Side-chain changes in a minibinder against HypC

The starting design is a 76-residue helical minibinder whose placement on its target, the bacterial hydrogenase assembly protein HypC, cannot be predicted with confidence. All structures here are modelled, and all effects on binding are computed from them rather than measured.

Target sequence: MCLAIPARILERKDDLAIVELEGVKRECSLQLLPEACAGDWVILHAGFAIERLDEESAMETLNLLSSVFEAETSKNES

Starting binder sequence: SPEERRKRAVFNMVEFHVRSLIRIFHRMKREDYGEAMRIKPIIVGIAEEILENFRDFIKPEHYRYVKRMIEERFNQ

A model of the two together, with the target as the first chain:
């Protein structure tokens, strides 16, 4: 499932980057975000980096996604 | 309420990412129209997938707002 998940760019070569996504390294394309550099946080979707974020925004996004998944699994009594 | 605040935050995140995809597409269109049109289905598909993945976590009015934005803004 391709979620809009923050990842941190570890290294870049041309239009390809290695990112760290929740402790796992992945490859992504920077074709849509050519200005991104190593050390940047980016939002990944479908193998593309689509937006740069500062670290605070990336952490807020990760926290939000965590709470969404918890809410999805938490069924309330009526 | 915590739940209403979470729904607002999810909506803000979804809207923000969809607007970024729209900006990227139009920049690409200005730079290389042929390539932009080749990749258009991919970018639109990403925007739609983001919206649909979070549909149940946002208000119906916010879902409709973003869906209309996708339908209209990629065609300008």
């Amino acid at each position: 499932m391709c979620l809009a998940i923050p990842a941190r760019i570890l290294e870049r070569k041309d239009d390809l980057a290695i990112v760290e996504l929740e402790g796992v390294k992945r490859e992504c394309s920077l074709q849509l975000l050519p200005e991104a550099c190593a050390g940047d946080w980016v939002i990944l979707h479908a193998g593309f980096a689509i937006e740069r974020l500062d670290e605070e925004s990336a952490m807020e996004t990760l926290n939000l996604l965590s709470s969404v998944f918890e809410a999805e699994t938490s069924k309330n009594e009526s | 309420s915590p739940e209403e605040r979470r729904k607002r935050a999810v909506f803000n995140m979804v809207e923000f990412h969809v607007r970024s995809l729209i900006r990227i597409f139009h920049r690409m269109k200005r730079e290389d129209y042929g390539e932009a049109m080749r990749i258009k289905p991919i970018i639109v598909g990403i925007a739609e997938e983001i919206l649909e993945n979070f549909r149940d976590f946002i208000k119906p009015e916010h879902y409709r707002y973003v869906k209309r934005m996708i339908e209209e803004r990629f065609n300008q």

Each trial makes one mutation in the baseline, meaning the best binder so far, and is compared with it.

What does I to T at position 50, in the binder's second helix, do? Predicted binding is reduced, so the starting design stays the baseline. Neither version has a reliable placement, and contacts cannot explain the difference.

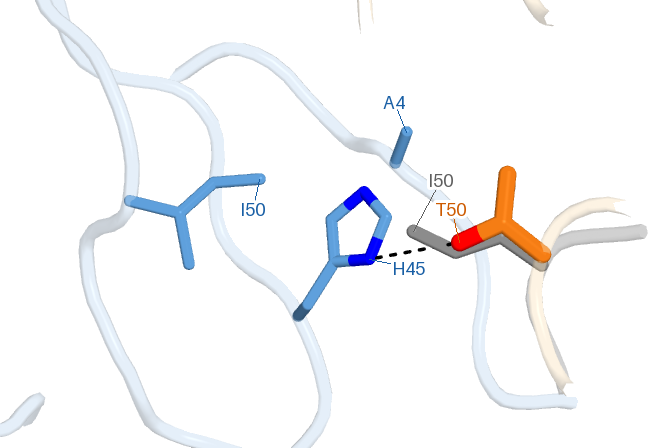
I to T at binder position 50, with the old side chain gray, the new one orange, and target A4, H45 and I50 blue. Throughout, dashed lines are the polar contacts of just the one model drawn; the discussion ignores those that don't recur across predictions.

How does I to M at position 46, in the same helix, fare? It ranks far better and becomes the baseline. The binder now takes a defined position, with M46 against target L32, H45, A46 and F48. Methionine is longer and more flexible than isoleucine, which may help it settle into this largely hydrophobic patch.

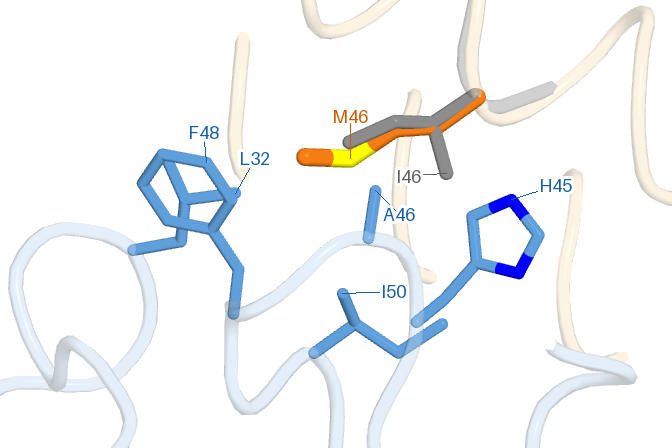
I to M at position 46, with target L32, H45, A46, F48 and I50.

What follows from R to Y at position 27, in the first helix? Predicted binding is greatly reduced. R27 forms a hydrogen bond to the backbone of target L32 and a salt bridge with target E35. With tyrosine, which lacks the charge for that bridge, the binder's placement becomes uncertain.

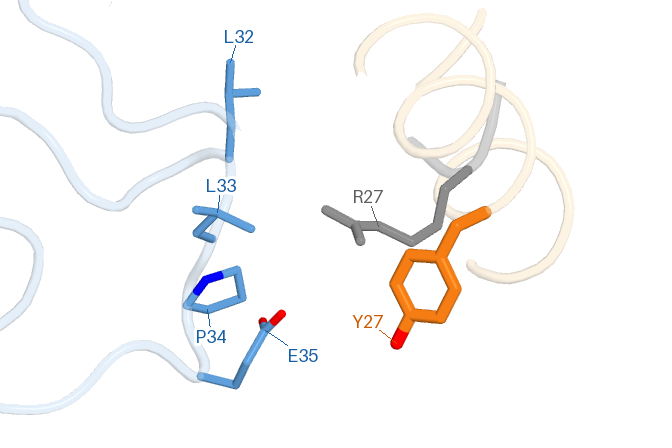
R to Y at position 27, beside target L32 through E35.

And R to K at position 27? This ranks far worse, again without a dependable placement, so R27 stays. Lysine keeps the positive charge, which suggests that arginine's reach and broad guanidinium group are needed to engage the target's L32 backbone and E35 together.

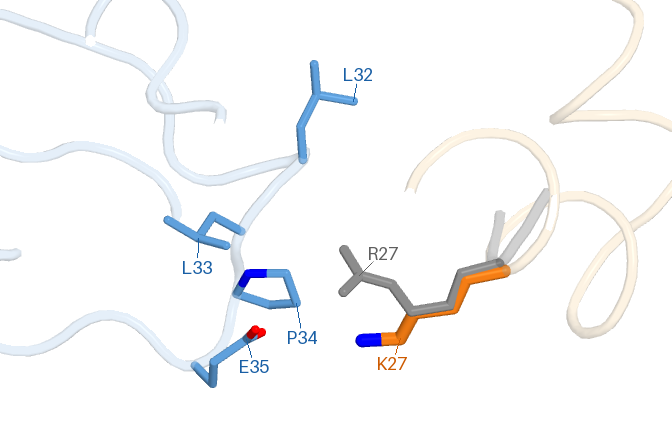
R to K at position 27, beside target L32 through E35.

What is the effect of I to M at position 39, in the second helix? Predicted binding is improved, and M39 joins M46 in the baseline. Isoleucine only grazes target L32, whereas methionine rests against target Q31 and F48. The longer side chain probably reaches surface that the shorter one leaves uncovered.

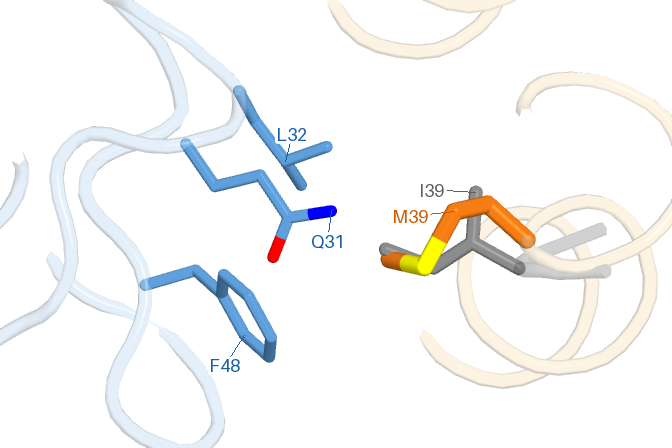
I to M at position 39, with target Q31, L32 and F48.

Where does E to T at position 49, also in the second helix, rank? Far worse than the baseline. E49 both touches target H45 and hydrogen-bonds to it. Threonine still touches it but seems too short to make the bond, and binder I50 also loses contact with target A4.

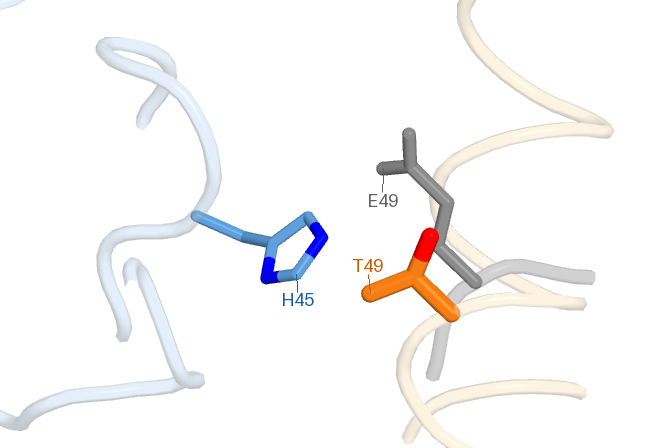
E to T at position 49, with target H45.

With M39 in place, what does M to I at position 46 do? Predicted binding is sharply reduced, so M46 stays. Isoleucine keeps target H45 and F48 but trades target L32 and A46 for target I50. Binder I42 gains contact with target F48, while binder I50 loses target A4, suggesting that the helix sits less favorably in this version.

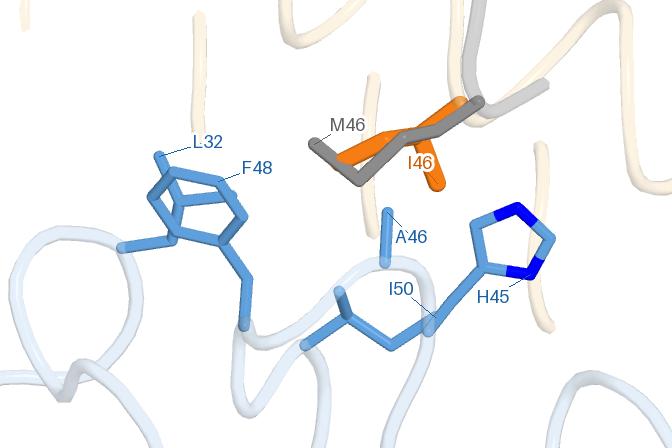
M to I at position 46, with target L32, H45, A46, F48 and I50.

What comes of E to I at position 49? The design ranks far worse and can no longer be placed reliably. Isoleucine's side chain cannot hydrogen-bond to target H45, so the result supports the inference that glutamate's polar contact matters.

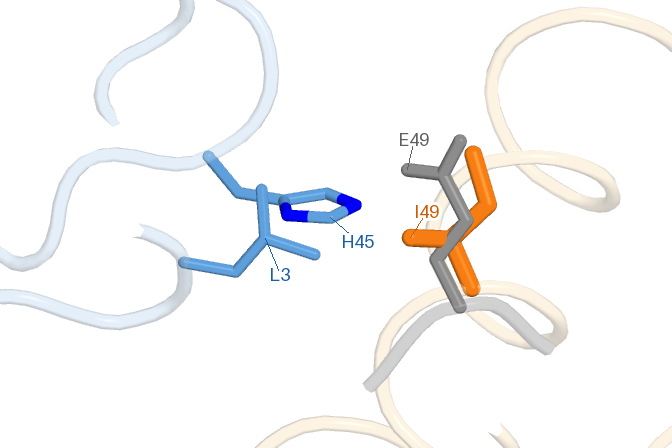
E to I at position 49, with target L3 and H45.

How does K to E at position 59, in a binder loop, compare? Predicted binding is essentially unchanged, and the baseline keeps K59. Neither residue makes lasting contact with the target, which probably explains why reversing the charge is tolerated.

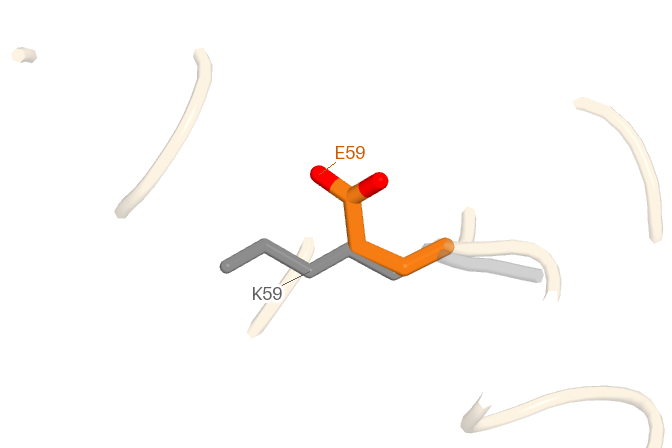
K to E at position 59, with no target residue near enough to draw.

What happens with I to L at binder position 50? It ranks far worse. Isoleucine lies against target A4 and H45, while leucine keeps only H45, and binder F54 loses contact with target L3. The two side chains match in size and are both hydrophobic, so the position of the branch is the likely cause.

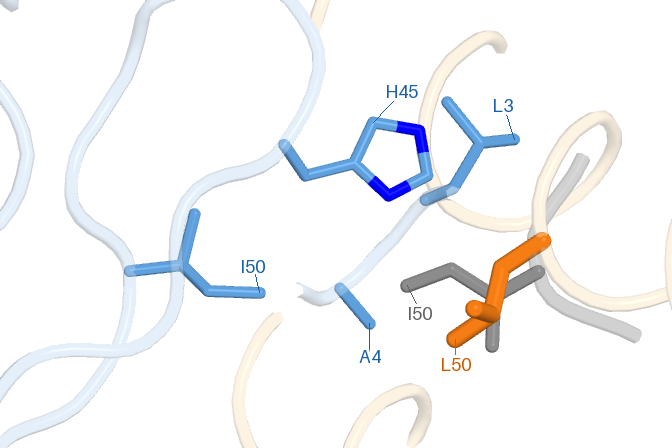
I to L at binder position 50, with target L3, A4, H45 and I50.

What about L to I at position 21, in the first helix? Predicted binding is greatly reduced, and L21 is retained. Both residues touch target I50, so the contacts do not explain the loss. Branching close to the backbone may suit this helix less well.

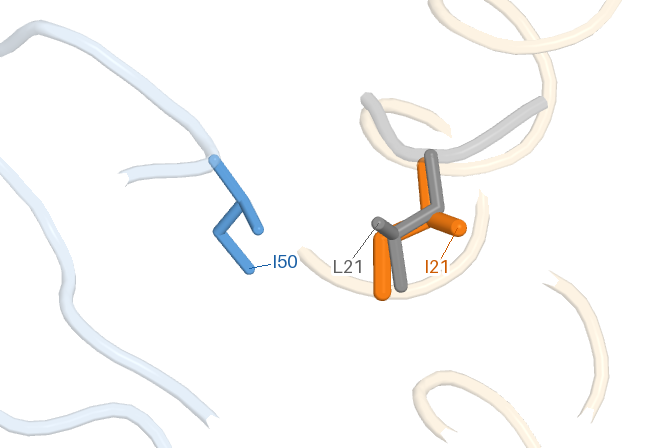
L to I at position 21, with target I50.

How does the design respond to E to K at position 49? It ranks far worse, with no clear placement on the target. Lysine reverses the charge and cannot accept a hydrogen bond from target H45. Taken with threonine and isoleucine, this points to a need for an acceptor with glutamate's reach.

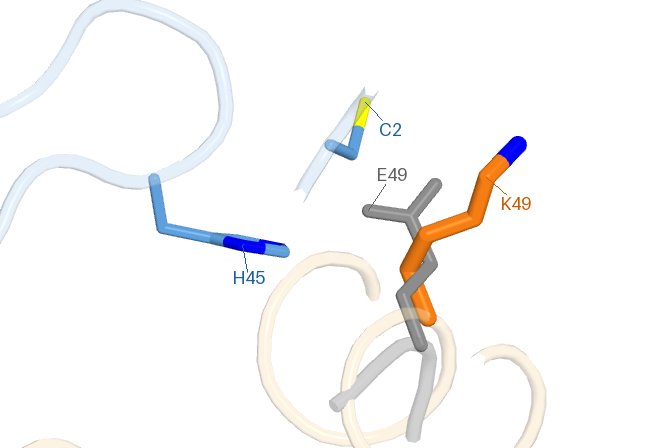
E to K at position 49, with target C2 and H45.

What does H to N at position 17, in the first helix, bring? Predicted binding is about the same, so H17 stays. Histidine touches target A4 and I43 and hydrogen-bonds to target E51, while asparagine touches target I50 instead. Binder F16 gains contact with target L53 and binder R23 forms a salt bridge with target E51, which may offset the losses.

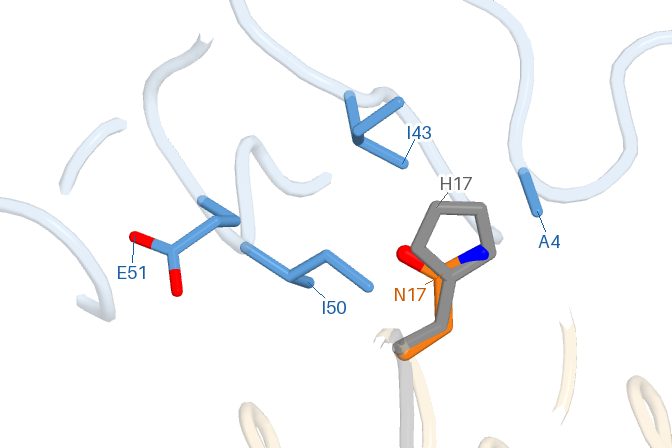
H to N at position 17, with target A4, I43, I50 and E51.

How does F to R at position 16, in the same helix, turn out? It ranks better, and R16 enters the baseline. Phenylalanine simply lies against target E51. Arginine keeps that contact and adds a salt bridge to it and a hydrogen bond to target T61, plausibly a better match for this polar spot. Elsewhere, binder M13 meets target T61 and binder S20 hydrogen-bonds to the backbone of target I50, while binder M46 loses target L32.

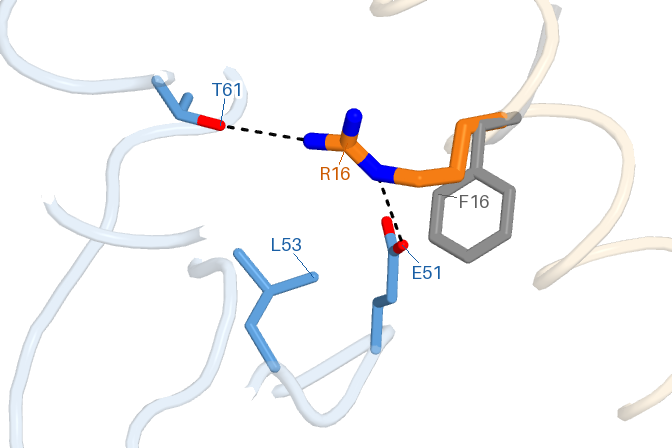
F to R at position 16, with target E51, L53 and T61.

With R16 in place, what does M to I at position 46 do? Predicted binding is roughly unchanged, and the baseline keeps M46. Methionine here touches target H45, A46, F48 and I50. Isoleucine keeps only H45 and I50, and binder M28 loses target L32. The same mutation is very costly alongside F16, so the contacts that come with R16 may make the binder less dependent on methionine here.

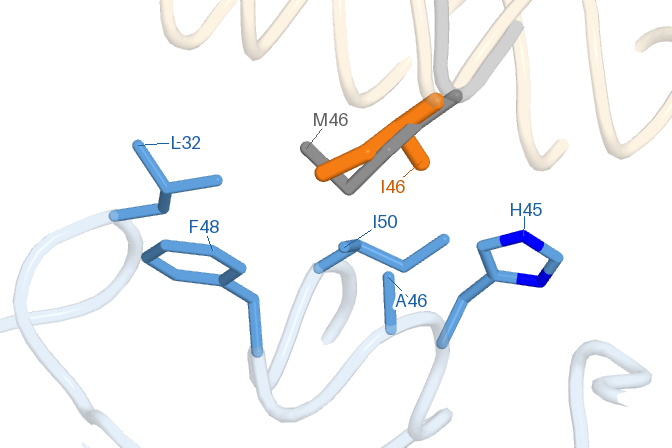
M to I at position 46, with target L32, H45, A46, F48 and I50.

What results from S to H at position 20, in the first helix? Predicted binding is reduced, so S20 stays. Both residues touch target E51, but histidine lacks serine's hydrogen bond to the backbone of target I50. Binder M13 and R16 also lose their contacts with target T61, and binder H17 loses target A4, as though the bulkier ring nudges the helix away.

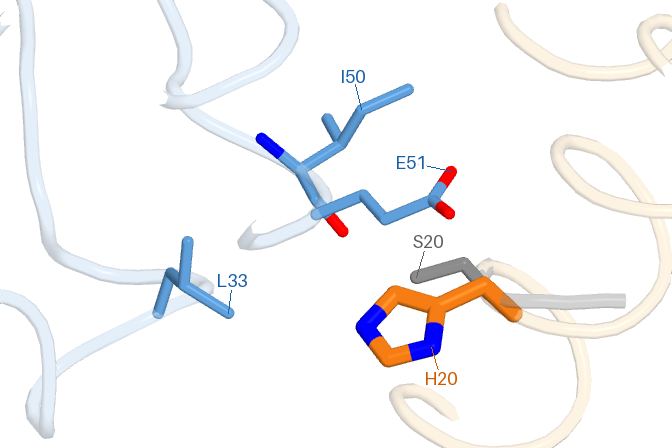
S to H at position 20, with target L33, I50 and E51.

The best design overall carries I to M at position 46, I to M at position 39 and F to R at position 16. It ranks far better than the start, and its interface is predicted with confidence.

Final binder sequence: SPEERRKRAVFNMVERHVRSLIRIFHRMKREDYGEAMRMKPIIVGMAEEILENFRDFIKPEHYRYVKRMIEERFNQ

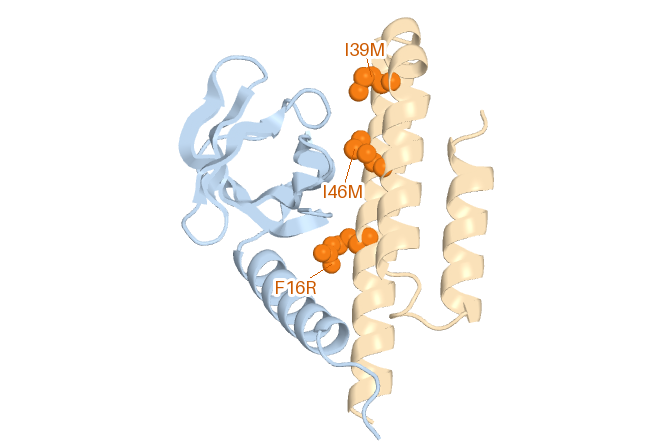
The final complex, with the target pale blue, the binder pale orange and side chains that differ from the start as orange spheres.

Against HypC, the predictions favor two helices that combine hydrophobic packing with specific polar contacts. On the binder's second helix, they favor flexible methionines at positions 39 and 46 around target F48, though M46 matters less once R16 is present. They also favor glutamate at 49 to hydrogen-bond with target H45, and isoleucine at 50 against target A4 and H45. On the first helix, they favor arginine at 16 for target E51 and T61, a small serine at 20 and leucine at 21 for target I50, and arginine at 27 for the target's L32 backbone and E35. Binder positions 17 and 59 tolerate the mutations tried.

The changes to avoid, by these predictions, are added bulk at position 20, loss of glutamate at 49 and loss of arginine at 27. Similar chemistry is no guarantee of a similar fit: lysine at 27, leucine at 50 and isoleucine at 21 each greatly reduce predicted binding.